A histidine in a surface loop stands out in this site, with a run of tyrosines on one side and a leucine flanked by lysines on the other. The target is the ATP-binding protein of an ABC transporter from Lactobacillaceae, and the binder is a helical miniprotein of 91 residues.

Target: MLEVKQLDVFIGRKQIIKGASFQVGDGEIVGLIGPNGAGKTTIMKTILALTKFKGQVLVNHQTVTSNHHQALLKVGALIEHPALYPYMTGRQNLALYAQSEVEIDELARALEMETYIDTRAKGYSLGMKQKLGIALALLNHPDLVILDEPMNGLDVEATILVRNLILRMAQKGTAFLISSHILSELERVVSNVVLINKGKILLTDSLKNFQRGNSRYYQITTDNLFASYELLESHGVVSELQKDYLKINAPDLQAAEKLLVENEQYLLTVAPEKLTFEQQVVKSLRSRQEVHQ

Starting binder: SITEELLFKYGKDLRARNPIIFSYLRYFAARLENVADEPDKTKEEKEEELEEIYQDGQKYLEEEREKVGDEELISLYFFVIGAFYEDYRSR

This is the structural model for those sequences.
């Protein structure tokens, strides 16, 4: 759906985006992850041709340029703050762009805006403005939706509504590019991750593979954890006895398995230690920084 | 703002007459706003880029004029992009 190829972006004399390449497939939800100032908002604005750039941006196999914006006709976006007309009602804001008035009612219902959609947007809270901005981005069944900090200003209940709406639309084929500083929120919706720092793409991967990472430890269970712990320790295989499992260094796993089998102790489960999403992001930033020195 | 007033007054009619041109007007306004709101650019850099965007807007419809065929819509388009440009330039 979206292809970004060797993207270079300057703002004034400063290069903000440095040879960035990544893609978003149909029905994929890609999380754009990085610290503040890494270039996330600049990439999102550049995809919409709001900023001058070198390289290529393709949406549904069509090149995006300032003179050929037809590639963007089926792209919805919420970048930085909702671009709302405060003296119009929420309904009037949507009606400016809506191909179908029935869809306005459907979005209002899905986002629980029915009670205030017919009031002027000037009186909306931050969360109400954010919901309206999300509704604008999702209007007209877009092929690609770009959301910069979509959960900003939302309470827990509204966050759940937005998350479920994103997941439903992605199941129907809509592609999403989403940024958030709150990694736990991204983890609940993304299928793929793109890690950016200092204007460079450091990593692209599926969420599943990114969460596995290069774990140094495995968690195993046996028919008798304490007996297995003592057996491994007595034979020089280092392990950590936890409440419900043994933690073993990955290089030692094969030796541990062999020793258990040879001593009639039954290995029940083997799984890599799963880092939290936040831990994996920090680890990936550190390893990539050493390469870029 | 002048941009908001023009969209309120003419937006529905522009969209009904030519949704492609209306979509371009929305994009044109977004480009102007992005430059005007940029904190890291000097006033001179902003003025140069805003004028470049305005020239792009003028050129866009000159190239599409035969396909559009609606001279009243074309006249309204040039009026609106001029007004949008002055709105953001004055900020």
């Amino acid at each position: 759906m979206l292809e970004v190829k060797q993207l270079d972006v300057f703002i004034g004399r400063k290069q903000i985006i440095k040879g960035a390449s990544f893609q978003v497939g149909d029905g994929e939800i890609v999380g754009l992850i990085g610290p503040n100032g890494a270039g996330k908002t600049t990439i999102m604005k550049t995809i919409l041709a709001l900023t001058k750039f070198k390289g290529q941006v393709l949406v549904n196999h069509q090149t995006v340029t300032s003179n050929h914006h037809q590639a963007l006709l089926k792209v919805g976006a919420l970048i930085e703050h909702p671009a709302l007309y405060p003296y119009m009602t929420g309904r009037q804001n949507l009606a400016l762009y809506a191909q179908s008035e029935v869809e306005i009612d459907e979005l209002a219902r899905a986002l629980e805006m029915e009670t205030y959609i017919d009031t002027r947007a000037k009186g909306y809270s931050l969360g109400m403005k954010q919901k309206l901005g999300i509704a604008l981005a999702l209007l007209n069944h877009p092929d690609l939706v770009i959301l910069d900090e979509p959960m900003n200003g939302l309470d827990v209940e509204a966050t759940i509504l937005v998350r479920n709406l994103i997941l439903r639309m992605a199941q129907k084929g809509t592609a999403f590019l989403i940024s958030s500083h709150i990694l736990s929120e991204l983890e609940r919706v993304v299928s793929n991750v793109v890690l950016i720092n200092k204007g460079k793409i450091l990593l692209t991967d599926s969420l599943k593979n990114f969460q596995r990472g290069n774990s140094r430890y495995y968690q195993i269970t046996t028919d008798n954890l304490f007996a297995s712990y003592e057996l491994l320790e007595s034979h020089g295989v280092v392990s950590e006895l936890q409440k419900d499992y043994l933690k073993i260094n990955a290089p030692d796993l094969q030796a541990a398995e062999k020793l258990l089998v040879e001593n009639e102790q039954y290995l029940l489960t083997v799984a890599p230690e799963k880092l939290t999403f936040e831990q994996q992001v920090v680890k990936s930033l550190r390893s990539r920084q050493e390469v870029h020195q | 703002s002048i941009t908001e007033e023009l969209l309120f007054k003419y937006g529905k009619d522009l969209r009904a007459r030519n949704p492609i041109i209306f979509s371009y007007l929305r994009y044109f306004a977004a480009r102007l706003e992005n430059v005007a709101d940029e904190p890291d650019k000097t006033k001179e850099e902003k003025e140069e880029e805003l004028e470049e965007i305005y020239q792009d807007g003028q050129k866009y419809l000159e190239e599409e004029r035969e396909k559009v065929g609606d001279e009243e819509l074309i006249s309204l388009y040039f009026f609106v992009i001029g007004a949008f440009y002055e709105d953001y330039r004055s900020r």

Every structure and every effect on binding described here is computed, not measured.

At the start, binder helix 1 lies against target Y85 to M88 and L96 to A98. Helix 2 meets target Y97, the histidine H69 and the patch around L50, while helix 3 reaches K52. Each step is compared with the parent, the best design so far.

The first step is R15→K/E72→D. Binder R15, in helix 1, hydrogen-bonds to the backbone of target L96 and A98 and leans on Y97; E72, in helix 4, has no lasting contact. The variant is expected to be a much weaker binder. It has no reliable placement, so contacts cannot explain why two charge-preserving mutations cost so much.

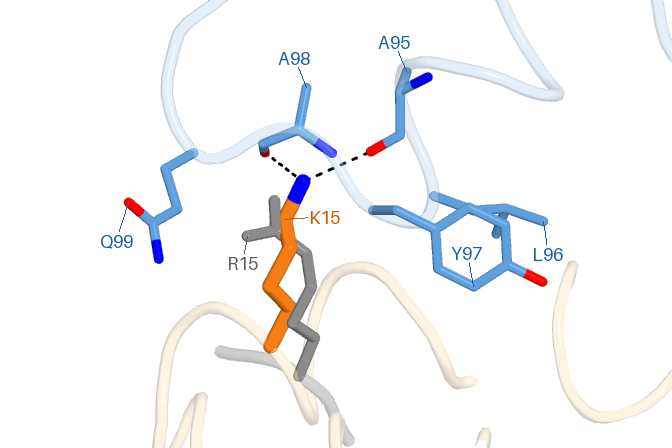
R15→K beside target A95 to Q99, with the old side chain gray, the new one orange and target residues blue. The close-ups each come from a single predicted structure, whose polar contacts are dashed; only those that persist from model to model count as bonds in the text.

I20→A/Y24→V shrinks two helix 2 residues facing target H69: I20 grazes it, while Y24 rests against it and hydrogen-bonds through its own backbone. The pair is predicted to be strongly deleterious. The docking becomes uncertain, perhaps because smaller side chains leave the histidine poorly supported.

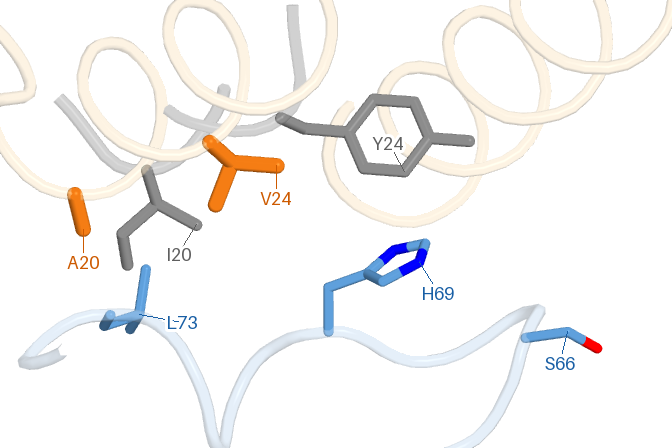
I20→A/Y24→V with target S66, H69 and L73.

In R26→I/Y60→W, the helix 2 arginine lies against target Y97 and the helix 3 tyrosine brushes H69. This is expected to be a far weaker binder. No trustworthy complex emerges, and the two effects cannot be separated.

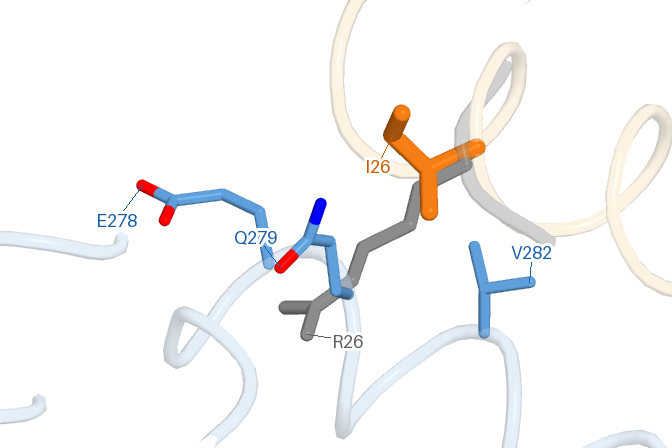
R26→I near target E278, Q279 and V282, with the old binder superposed on the new pose.

R26→W/D56→Y offers target Y97 an aromatic neighbor in place of the arginine and replaces a helix 3 aspartate that skims target S66 and N67. The mutations are predicted to be highly deleterious, leaving no dependable interface to interpret.

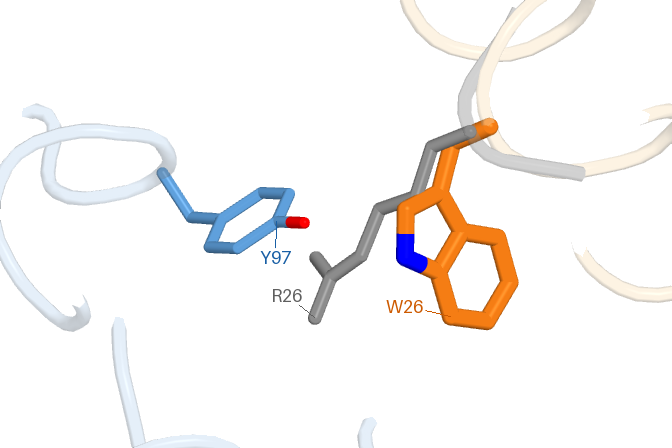
R26→W with target Y97.

R26→Y/Y27→E again alters the partner of target Y97, along with binder Y27, which hydrogen-bonds to the target A49 backbone and sits among A49, L50, S66 and H69. A much weaker binder is expected. Its position is unresolved; plausibly a carboxylate is a poor substitute for a ring in that partly nonpolar recess.

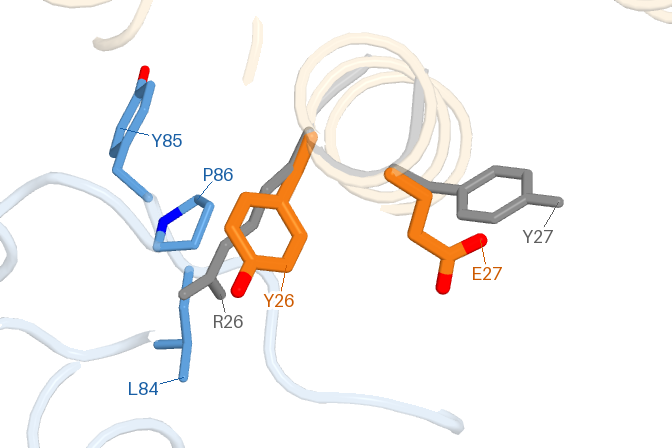
R26→Y/Y27→E near target L84, Y85 and P86, with the old binder overlaid on the new pose.

Next comes F22→Y/N34→L, both in helix 2. F22 touches target Y97, and N34 nestles against target K45 and L50, hydrogen-bonding to the lysine and the leucine's backbone. The step is predicted to be severely deleterious, with no convincing binding mode. A leucine side chain cannot make the amide's hydrogen bonds, which may contribute.

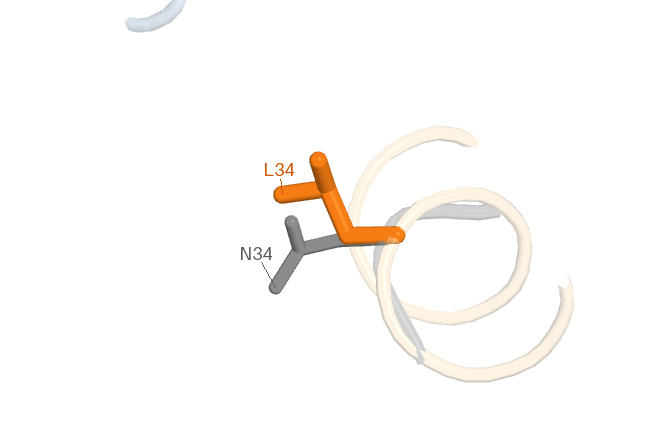
N34→L, with the old binder laid over the new pose and no target residue near enough to draw.

R15→Y/F22→Y replaces two neighbors of target Y97, including the arginine that bonds to the L96 and A98 backbone. This too is expected to be a far weaker binder. The model cannot place it with confidence, possibly because tyrosine serves backbone carbonyls less well than a flexible cation does.

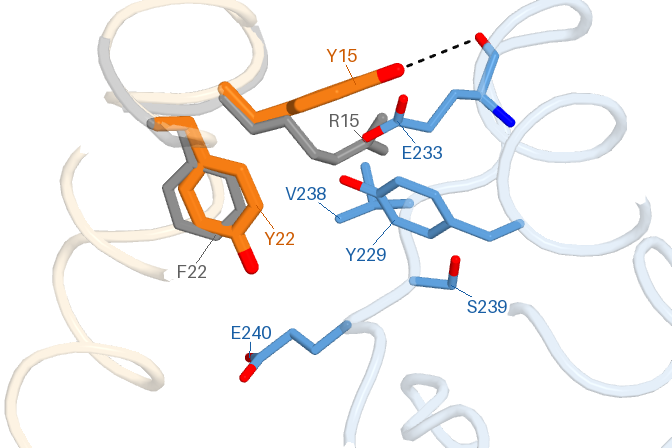
R15→Y/F22→Y near target Y229, E233 and V238 to E240, with the old binder superposed on the new pose.

E4→I/E52→N removes two acids. In helix 1, E4 lies on target Y85 and P86 and hydrogen-bonds to the Y87 backbone; in helix 3, E52 forms a salt bridge with target K52. The result is predicted to be strongly deleterious. No arrangement is well supported, and losing either polar interaction could be responsible.

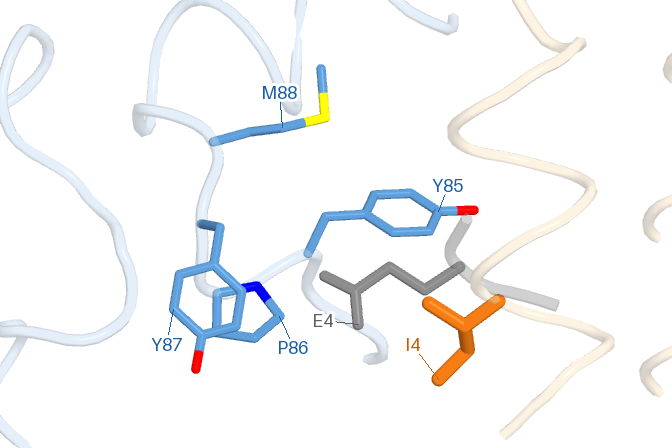
E4→I with target Y85 to M88.

R26→L/Y27→W changes the arginine on target Y97 and the tyrosine between target A49 and H69. The variant is expected to be a much stronger binder and becomes the parent. L26 keeps the Y97 contact, while W27 hydrogen-bonds to the target L48 backbone and fits among A49, S66, H68, H69 and L72. Elsewhere, binder R31 and E63 gain hydrogen bonds to target S66 and H68, respectively; R15 loses its bond to L96, and F22 leaves Y97. The larger indole probably fills the recess better, though leucine may share the credit.

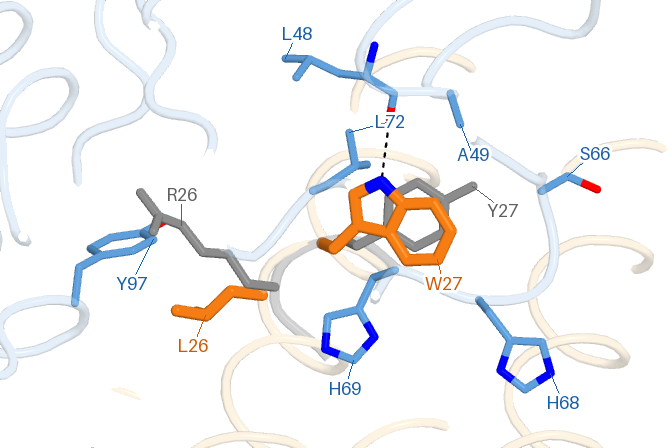
R26→L/Y27→W with target L48, A49, S66, H68, H69, L72 and Y97.

R15→K/D40→Y follows. In this parent, R15 bonds to the target A95 and A98 backbone and touches L96, while loop residue D40 just reaches target I11. The pair is predicted to be beneficial and is carried forward. K15 preserves the arginine's contacts, Y40 still only grazes I11, and binder L26 picks up target L96. These small shifts hardly explain the gain. R15→K also appeared in the first step, so its companion mutation or the surrounding interface seems to matter.

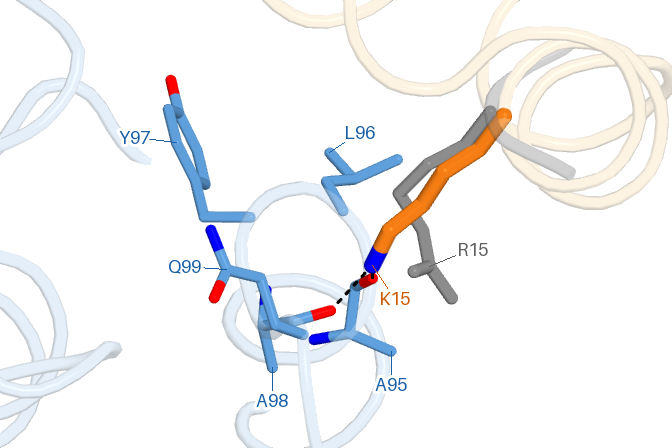
R15→K with target A95 to Q99.

With L7→Q/A30→L, a helix 1 leucine resting on target Y85 and L96 turns polar, and a helix 2 alanine at the edge of target L50 grows. A far weaker binder is expected, with no settled orientation. Lost hydrophobic packing or crowding near L50 could each account for it.

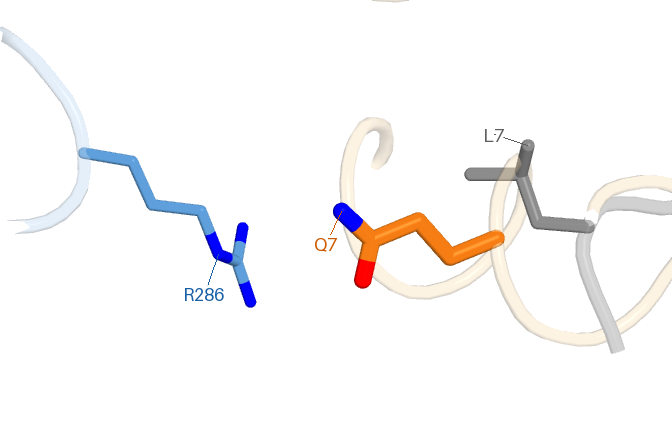
L7→Q near target R286, with the old binder overlaid on the new pose.

E4→Y/K15→I exchanges two charged residues of helix 1: E4 bonds to the backbone of target Y87 and M88, and K15 to that of A95 and A98. The step is predicted to be highly deleterious. The complex is too uncertain to read, but charged tips likely suit these exposed backbone groups better than a ring or a hydrocarbon.

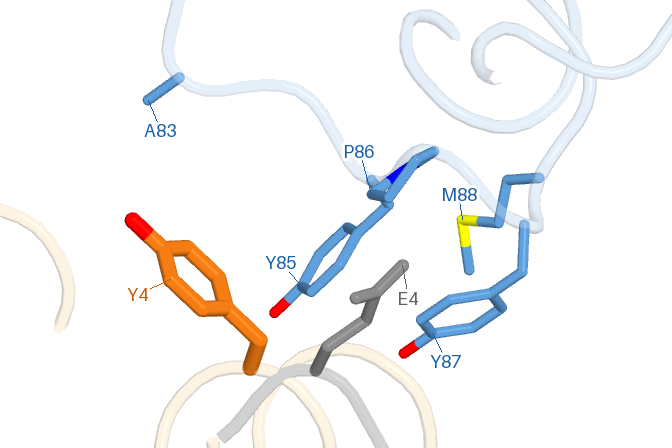
E4→Y with target A83 and Y85 to M88.

E4→I/S23→G replaces the same glutamate and a helix 2 serine that hydrogen-bonds to target H69. This is expected to be a much weaker binder. I4 retains only the contact with target Y85, and G23 scarcely meets H69. Binder K15 gains a bond to the target L96 backbone, while L26 slips off that residue. The lost hydrogen bonds are a likely cause, and glycine may also loosen the helix.

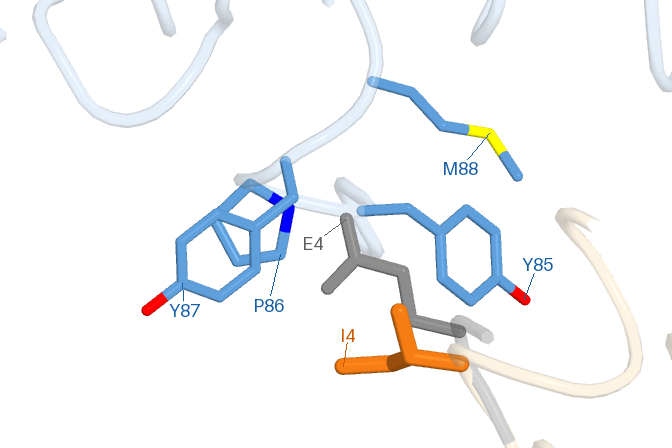
E4→I beside target Y85, P86, Y87 and M88.

In F22→L/K41→L, the phenylalanine now lies against target L96, and the loop lysine lightly brushes target I11. The mutations are predicted to be beneficial, and both pass into the parent. L22 holds on to L96, and L41 settles against I11, although binder K15 and Y60 stop packing against target L96 and H69, respectively. The new hydrophobic pairing with I11 may help, but it is not tested alone.

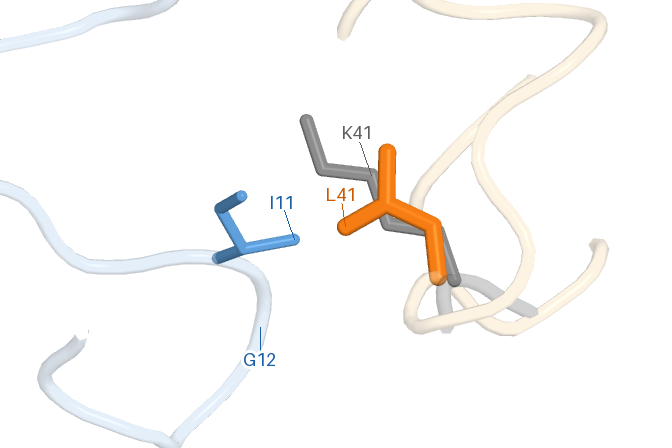
K41→L with target I11 and G12.

L26→I/A29→L alters the helix 2 leucine spanning target L96 and Y97 and an alanine barely within reach of target Y85. The pair is predicted to be strongly deleterious. I26 touches only Y97, and L29 finds no steady partner. Binder E4 loses its bond to target M88, and the backbones of I20 and Y24 lose theirs to H69, with Y24 bonding instead to the target H69 and Q70 backbone. Earlier branching at 26 or added bulk at 29 may shift how the binder sits.

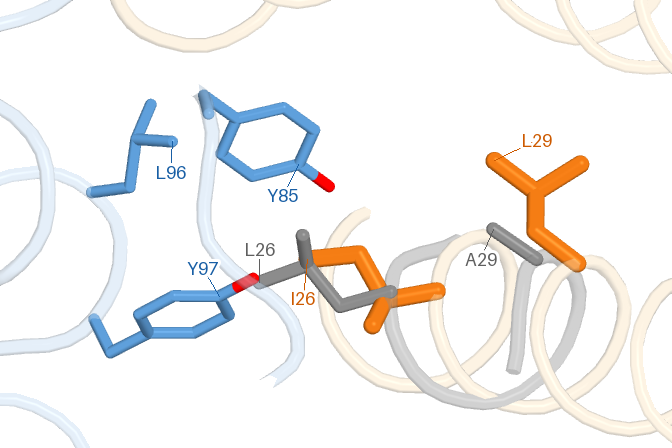
L26→I/A29→L with target Y85, L96 and Y97.

The best design overall carries R15→K/F22→L/R26→L/Y27→W/D40→Y/K41→L. Its interface is confidently modelled, and it is expected to be a much stronger binder than the start.

Final binder: SITEELLFKYGKDLKARNPIILSYLLWFAARLENVADEPYLTKEEKEEELEEIYQDGQKYLEEEREKVGDEELISLYFFVIGAFYEDYRSR

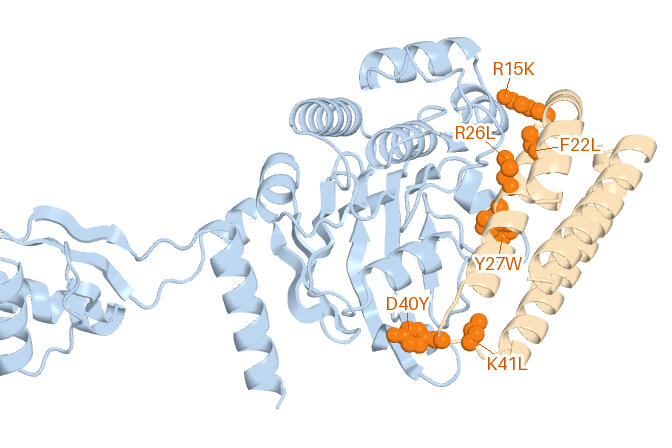
The whole final complex, target pale blue and binder pale orange, with side chains that differ from the start as orange spheres.

The predictions favor a hydrophobic center held by polar anchors, with the caution that every mutation was judged in a pair. At the center, binder position 27 suits a tryptophan beside target H69 and L72, with I20, S23 and Y24 gathered around the histidine. Leucines at 22 and 26 cover the target L96 and Y97 patch, and those at 7 and 41 meet target Y85 and I11. The anchors are a glutamate at 4 for the target Y87 and M88 backbone, a lysine or arginine at 15 for the backbone around A98, an asparagine at 34 for K45 and L50, and probably an acid at 52 for K52. The predictions disfavor trading these anchors for nonpolar or aromatic groups, trimming the residues around H69, making 7 polar or 27 acidic, and possibly placing isoleucine at 26 or extra bulk at 29 and 30.